# Fitting a nanobody to a highly charged glycosyltransferase site

How does a binder grip a surface crowded with arginines and lysines when acidic residues lie among them? Each charge it covers must give up water, and a side chain that suits one neighbour may repel the next. This is the problem posed by a site on glycosyltransferase family protein 64 C3 from *Arabidopsis thaliana*.

Target sequence: DPDPCDATNQREFQKLRSDQITVLINGYSEYRIPLLQTIVASYSSSSIVSSILVLWGNPSTPDQLLDQLYQNLTQYSPGSASISLIQQSSSSLNARFLPRSSVDTRAVLICDDDVEIDQRSLEFAFSVWKSNPDRLVGTFVRSHGFDLQGKEWIYTVHPDKYSIVLTKFMMMKQDYLFEYSCKGGVEMEEMRMIVDQMRNCEDILMNFVAADRLRAGPIMVGAERVRDWGDARNEEVEERVRDVGLSSRRVEHRKRRGNCIREFHRVMGKMPLMYSYGKVVNSVGEQGLCRKAGKLVFCDRD

Starting nanobody: EVQLVESGGGLVQPGGSLRLSCAASGFTFSDYLMSWVRQAPGKGLEWVASISGSGGFTFYVDSVKGRFTISRDNAKKSLYLQMNSLRAEDTAVYYCARELFYGGDKNGYFDHRGQGTLVTVSS

In silico complex, binder last:
């Protein structure tokens, strides 16, 4: 791609499609190619998906394997969505957020190669996003917090609030790609370097960018069916060395992500992350509908 | 081809010190976060320490913090673990490991590790 930060290559927002999304999905591990193919096939079948860009970040993958992957992606994906395989020039996680001239939709979905949600829930998330186009919308959330004893920012989970949407499923305005990759001067350059040094935290940095721009937290949406093959709590996936089972790996990940939050706070000189407290669900039935005299009525009515 | 070769293990008395080394080849060493992991006899793998590509950030499991120091020399493509105040429970095979890149909040794993070097802490 030519200079992704050449602003003259950006399409006007009004000319971008408003009725569909572009899916950006990372791939790195050759071991996960079967999952990647399954997820692409699933999302390609949705009428709201205009295109899927598979961003291949492992520079060591043989060209023959990538050619076979592309053939499989296009042959076994039943929908009308266009599918592209993009071999990235580096393994930097920041590259997943590069702006791309082929993105012709107002919304993009950032997702991972080991998480899938059902089509109805994908469409629901898009509906929520359309009503809130400047916010990050996703199904997996975490929180920042302040550890009073250590007097430092930490990465955590709160039971009743959140501030961070994960790239497992992150829907956003496509403009954030340009904001992340091309703007913010030396501060953003340093923060992108921290992502590269940590080999992690690009999702946290995107949440910082969005929160700082909008001055509002993200939106969590519910999903009816979630398959998350990378979650150790999901016993359905095959155990391998990648799932190690070492509790110390979870401690290591929390320390690293907490350090990212502290470093981003230091570089920006402020904490732009904001808490959100609600979850949007697709169901009038969750209002406690009961069957009375053959009709569905609210259970709290007589 | 990615290769990681550990050395420096041996027998040492409690309270003693050892320095482990790992020689890396076949990849751009400075681009990768590197880790030491260990496996005690009859136990699973335990993460010990990690260091960022530039060397600017280090992380330790609580049981070794203050006693072990991870470092790297990118010009020599080498990773080190200085182990001080060794205890019997530090007895393990120590592995140098390169981390597979994950984005987001994922459990990680190591895509390459060496053959290991045995450290025995015994009276």
């Amino acid at each position: 791609d030519p200079d992704p930060c050449d602003a003259t290559n950006q399409r006007e927002f009004q000319k971008l499609r408003s009725d569909q999304i572009t899916v950006l999905i990372n791939g790195y591990s050759e071991y996960r190619i079967p999952l990647l193919q399954t997820i692409v096939a699933s999302y390609s079948s949705s009428s709201i998906v205009s295109s899927i860009l598979v961003l291949w970040g492992n520079p060591s993958t043989p060209d023959q394997l990538l050619d076979q992957l592309y053939q499989n992606l296009t042959q076994y994906s039943p929908g009308s969505a266009s599918i592209s395989l993009i071999q990235q020039s580096s393994s930097s996680l920041n590259a997943r957020f590069l702006p791309r001239s082929s993105v012709d939709t107002r919304a993009v979905l950032i997702c991972d190669d080991d998480v899938e949600i059902d089509q109805r829930s994908l469409e629901f998330a898009f509906s929520v996003w359309k009503s809130n186009p400047d916010r990050l919308v996703g199904t997996f959330v975490r929180s920042h917090g302040f550890d009073l004893q250590g007097k430092e920012w930490i990465y955590t989970v709160h039971p009743d609030k959140y501030s961070i949407v994960l790239t497992k499923f992150m829907m956003m305005k496509q403009d954030y790609l340009f904001e992340y990759s091309c703007k913010g001067g030396v501060e953003m350059e340093e923060m992108r370097m921290i992502v590269d040094q940590m080999r992690n935290c690009e999702d946290i940095l995107m949440n910082f960018v969005a929160a700082d721009r909008l001055r509002a937290g993200p939106i969590m949406v519910g999903a009816e069916r979630v398959r998350d093959w990378g979650d150790a709590r999901n016993e359905e996936v095959e155990e391998r060395v990648r799932d190690v089972g070492l509790s110390s790996r979870r401690v290591e990940h929390r320390k690293r992500r907490g350090n990212c939050i502290r470093e981003f706070h230091r570089v920006m000189g402020k904490m732009p992350l904001m808490y959100s407290y609600g979850k949007v669900v697709n169901s009038v039935g969750e209002q406690g509908l009961c069957r009375k005299a053959g009709k569905l009525v609210f259970c709290d009515r007589d | 081809e990615v290769q990681l070769v550990e050395s420096g293990g041996g027998l040492v008395q409690p309270g003693g010190s050892l320095r482990l080394s790992c020689a890396a080849s076949g990849f751009t060493f400075s681009d990768y976060l590197m880790s030491w992991v260990r496996q005690a006899p009859g136990k699973g793998l335990e993460w010990v320490a990690s260091i960022s590509g530039s060397g600017g950030f280090t992380f330790y499991v609580d049981s070794v913090k203050g006693r072990f120091t991870i470092s790297r020399d990118n010009a020599k493509k080498s990773l080190y673990l200085q182990m001080n105040s060794l205890r019997a429970e530090d007895t393990a095979v120590y592995y140098c490991a390169r981390e597979l890149f994950y984005g987001g909040d994922k459990n990680g794993y190591f895509d390459h590790r060496g053959q290991g070097t045995l450290v025995t802490v015994s009276s």

However plausible they look, the structures and binding effects here are all predictions, not measurements. Residues are numbered sequentially along each chain, not by an antibody scheme. Each mutant is compared with the baseline, the best design so far.

## The CDR3 loop and the patch around target M198

What happens with G104→P and D105→E together in CDR3? The backbone of G104 hydrogen-bonds to target E202 and R257, while D105 forms salt bridges with target R142 and R257 and a hydrogen bond with Y155.

The mutant ranks about level, and the baseline stays. The nanobody shifts, bringing P104 against target L166, K168 and D203, while E105 keeps the bridge to target R142 but loses that to R257. New packing may offset the lost polar contacts.

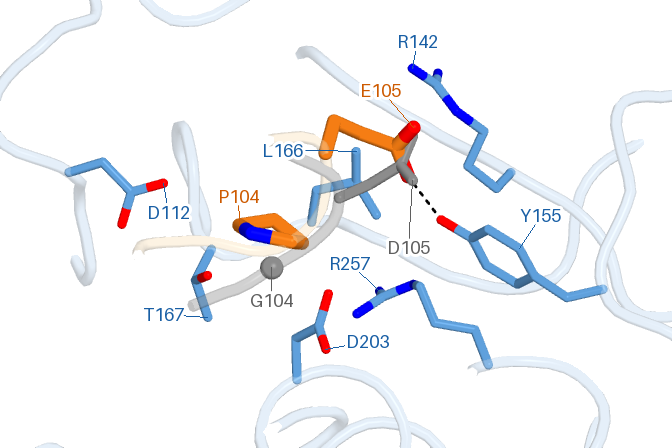
G104→P and D105→E, with old side chains in gray, new ones in orange and target residues, including R142, Y155, L166 and R257, in blue. In every panel, a dashed line is a polar contact in that particular model; the text goes by what most predictions agree on, which may be fewer bonds.

What about L33→M in CDR1 with F101→I in CDR3? L33 rests against target R256, and F101 against target R199.

Predicted binding is essentially unchanged, and neither change is kept. M33 additionally reaches target M198, and I101 adds target S91 and L93. These hydrophobic side chains appear to do much the same job as the old pair.

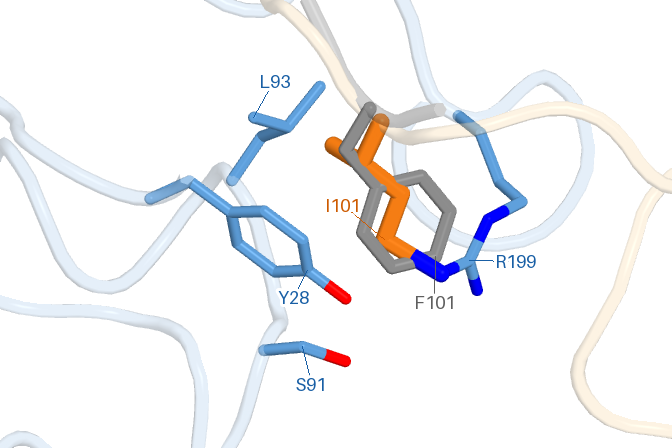
F101→I beside target Y28, S91, L93 and R199.

Suppose instead that L33→W comes with F57→Y in CDR2. L33 touches target R256, and F57 lies over target Q197, M198 and E263. How does this pair fare?

It ranks higher and becomes the baseline. W33 spans target M198, R199 and R256 and hydrogen-bonds to the backbone of Q197. Y57 retains the ring's packing, extends it to target N259, and hydrogen-bonds to Q197 and E263. Aromatic rings bearing polar groups probably suit this mixed patch, though neither change can be credited alone.

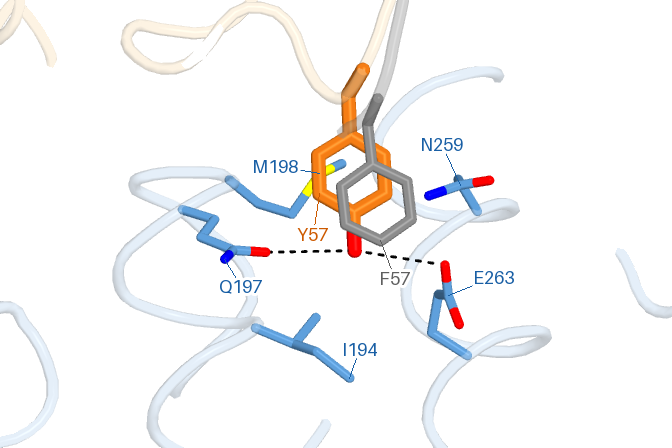
F57→Y among target I194, Q197, M198, N259 and E263.

## Along the helix bearing target E252 and R256

Binder E99 forms a salt bridge with target R256, yet sits near the like charge of target E252. What does neutralizing it with E99→Q do?

The change is predicted to diminish binding and is dropped. Q99 hydrogen-bonds to target E252, but the salt bridge disappears and the nanobody shifts. The attraction to the arginine seems to be worth more than relief from the neighbouring acid.

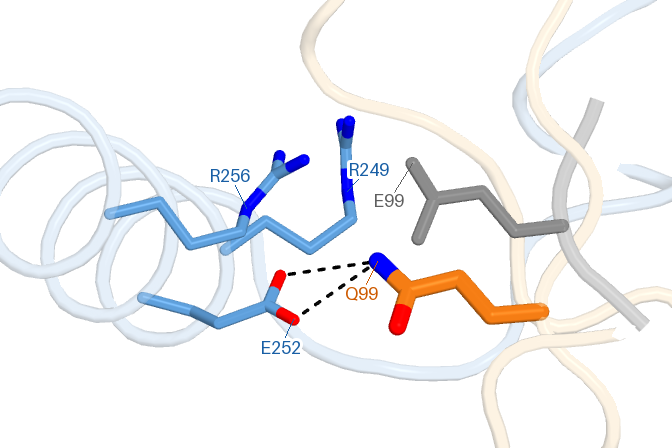
E99→Q with target R249, E252 and R256.

How does D105→E behave on its own? In this baseline, D105 bridges target R142 and R257 and hydrogen-bonds to Y155 and H253.

The ranking hardly moves, so aspartate stays. Glutamate preserves all of those polar contacts, suggesting that this pocket has room for an acid of either length.

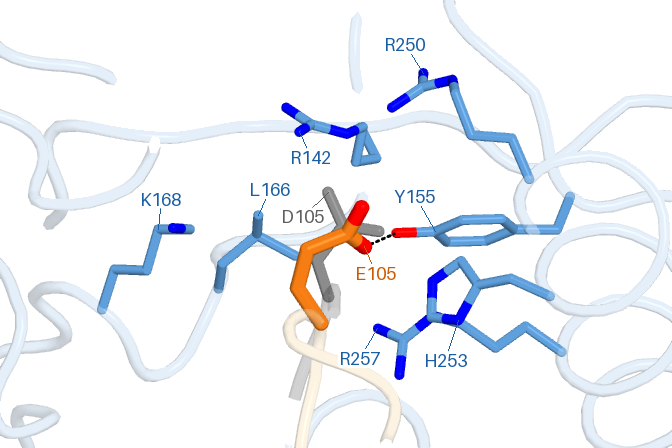
D105→E amid target R142, Y155, H253 and R257.

In CDR2, S50 hydrogen-bonds to target E252. What follows from S50→E?

This mutant is a poorer predicted binder and is set aside. E50 gains a salt bridge with target R256, but gives up the hydrogen bond and presses against the like-charged E252. The long side chain may be hard to accommodate there, at a cost the bridge cannot repay.

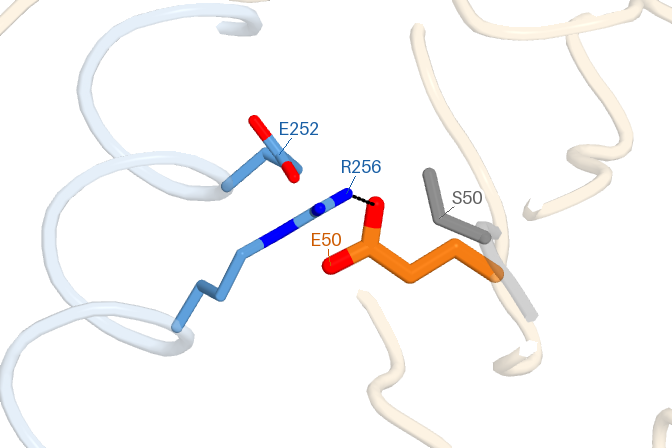
S50→E beside target E252 and R256.

And what if S50→D replaces that same serine and its hydrogen bond to target E252?

Aspartate is predicted to boost binding, and it joins the baseline. D50 bridges to target R256 and lies against E252, just as glutamate does, so the contacts alone do not explain the difference. Plausibly, being shorter by one methylene lets it place the charge with less crowding.

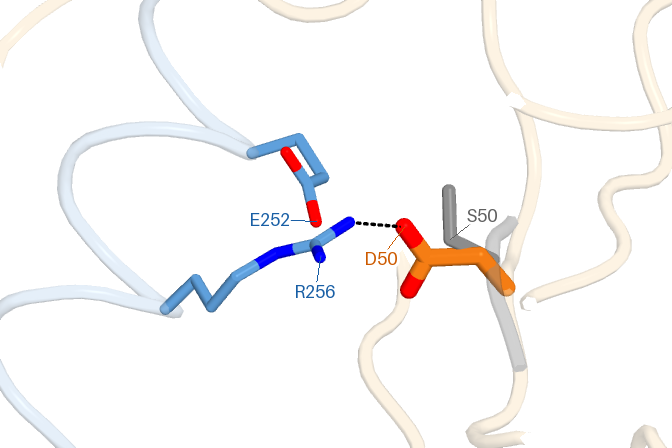
S50→D beside target E252 and R256.

## CDR3 near target R32, R249 and R250

Binder F110 leans on target R249. Does enlarging the ring with F110→W matter?

The two designs rank about equally, and F110 remains. Tryptophan covers target V241 and V244 as well as R249, but that wider contact brings no evident advantage.

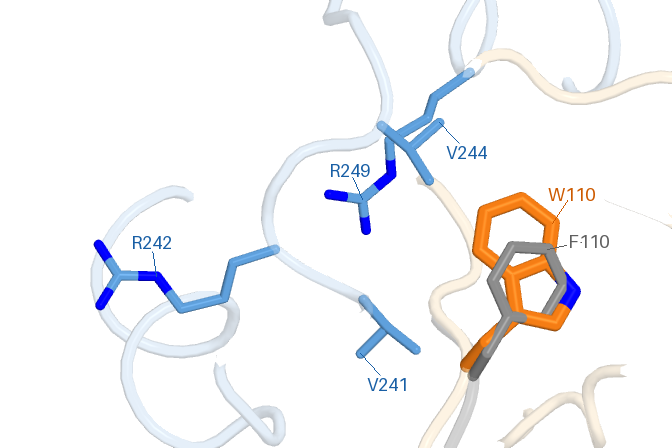
F110→W near target V241, R242, V244 and R249.

Binder N107 only grazes target R249, R250 and H253. What comes of N107→M?

Predicted binding holds steady, and so does the baseline. Methionine settles against the same residues more fully, while elsewhere binder K106 loses its salt bridge to target D112. Any benefit from the packing may be small, or cancelled by such losses.

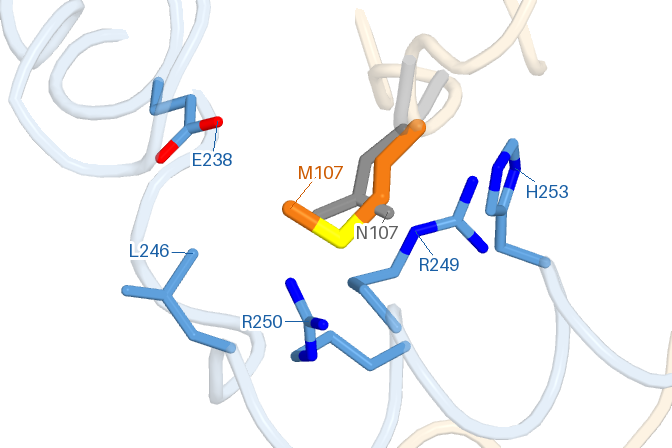
N107→M with target L246, R249, R250 and H253.

The ring of binder Y102 lies against target R32. How does Y102→E compare?

It is neither a better nor a poorer predicted binder, so tyrosine stays. E102 forms salt bridges with target R32 and R242, but also approaches the acidic D113. That repulsion, along with the cost of burying a charge, may balance the gains.

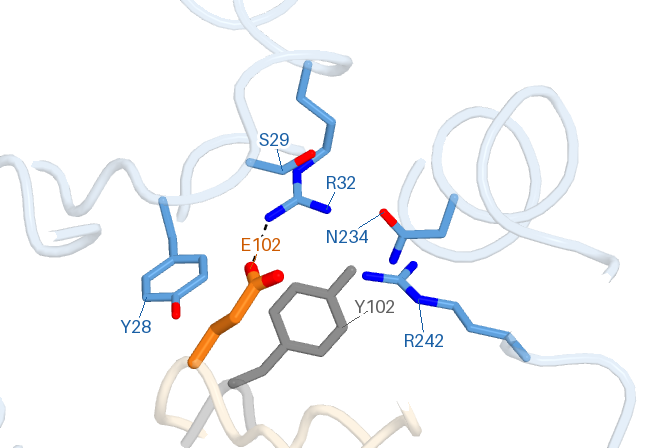
Y102→E near target Y28, R32 and R242.

Back at binder N107, with its faint contact with target R249, R250 and H253, what does N107→E do?

The mutant ranks higher and takes over as the baseline. E107 lies along those residues and forms a salt bridge with target R250. Since methionine offers similar packing without a gain, the charge pairing is the likely reason.

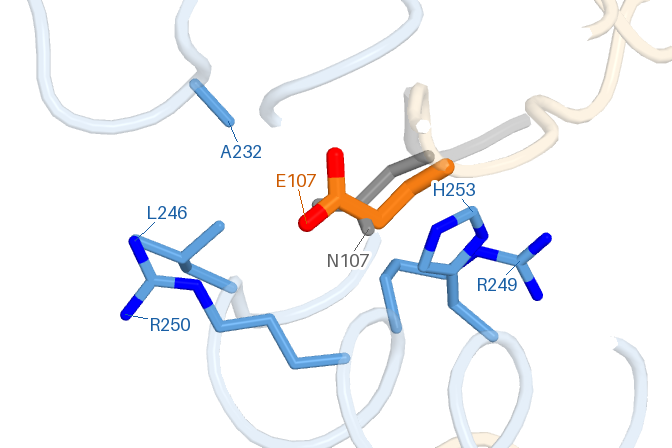
N107→E with target L246, R249, R250 and H253.

## CDR1 and CDR2 around target Q197

Binder W33 hydrogen-bonds to the backbone of target Q197 and rests on M198 and R256. What is the effect of W33→D?

The design ranks far lower, and tryptophan is retained. D33 finds a salt bridge with target R199, but the indole's contacts vanish and the nanobody moves, bringing CDR1 against target N58, P59 and S60. A small acid apparently cannot replace the broad ring that helps seat the binder.

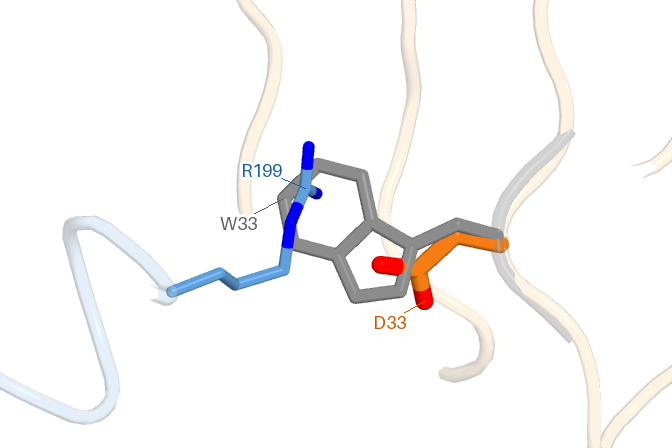
W33→D beside target R199, with the old binder laid onto the new pose.

Binder S52 just brushes target Q197. What does the added methyl group of S52→T do?

It is predicted to diminish binding sharply, so serine stays. T52 makes fuller contact with target Q197, while binder W33 loses touch with target R256 and binder W47 loses its backbone hydrogen bond to target S248. The branched side chain may disturb its neighbours, although the local contacts do not account for so large a drop.

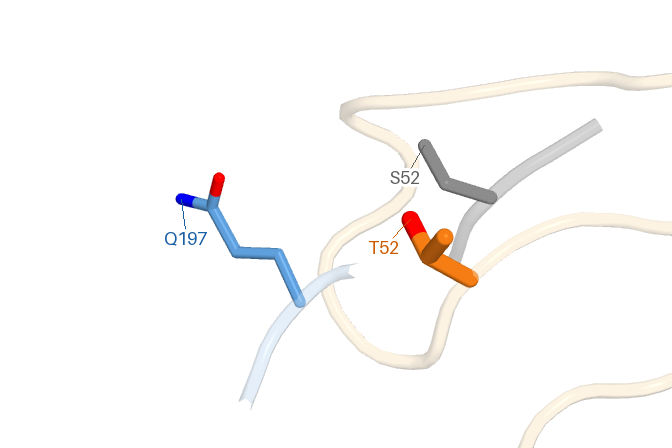
S52→T beside target Q197.

Binder Y57 covers target Q197, M198, N259 and E263, hydrogen-bonding to E263. Where does Y57→N land?

This is a far poorer predicted binder, and the baseline stands. N57 reaches only target Q197, the pose changes, and binder W33 loses its hydrogen bond to that residue. The amide is polar, but it probably lacks the reach and surface needed to hold this patch.

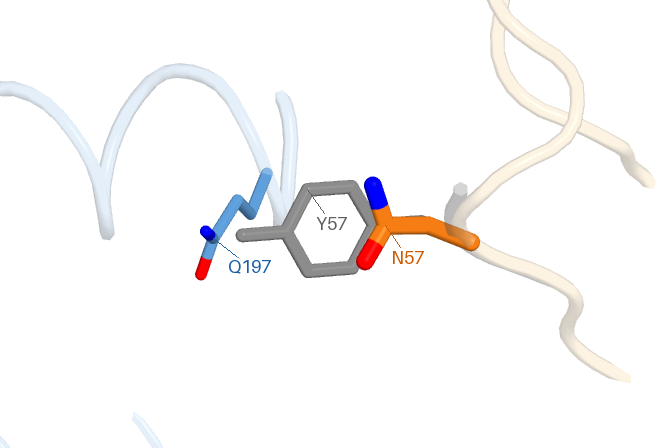
Y57→N beside target Q197, with the old binder laid onto the new pose.

## The interface as a whole

The best design carries L33→W, S50→D, F57→Y and N107→E, and ranks far higher than the start, with a confidently modelled interface.

Final sequence: EVQLVESGGGLVQPGGSLRLSCAASGFTFSDYWMSWVRQAPGKGLEWVADISGSGGYTFYVDSVKGRFTISRDNAKKSLYLQMNSLRAEDTAVYYCARELFYGGDKEGYFDHRGQGTLVTVSS

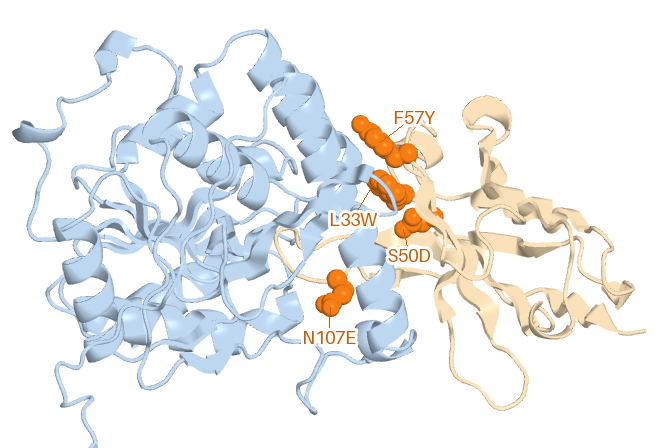
The final complex, with the target in pale blue, the binder in pale orange and side chains that differ from the start as orange spheres.

What, then, does this target want? The predictions favor large aromatics that can hydrogen-bond at binder positions 33 and 57, around target Q197 and M198, with a small serine at 52. They also favor acids facing the arginines: binder D50 at target R256, E99 at target R249 and R256, aspartate or glutamate at 105 between target R142 and R257, and E107 at target R250. Binder W47, F59, D62 and K106 add packing and salt bridges, though no mutant tests them.

Binder positions 102 and 110 tolerate the alternatives tried, and extra hydrophobic contact alone brings little. The predictions weigh against replacing the rings at 33 or 57 with small polar residues, neutralizing E99, lengthening the acid at 50, or putting threonine at 52.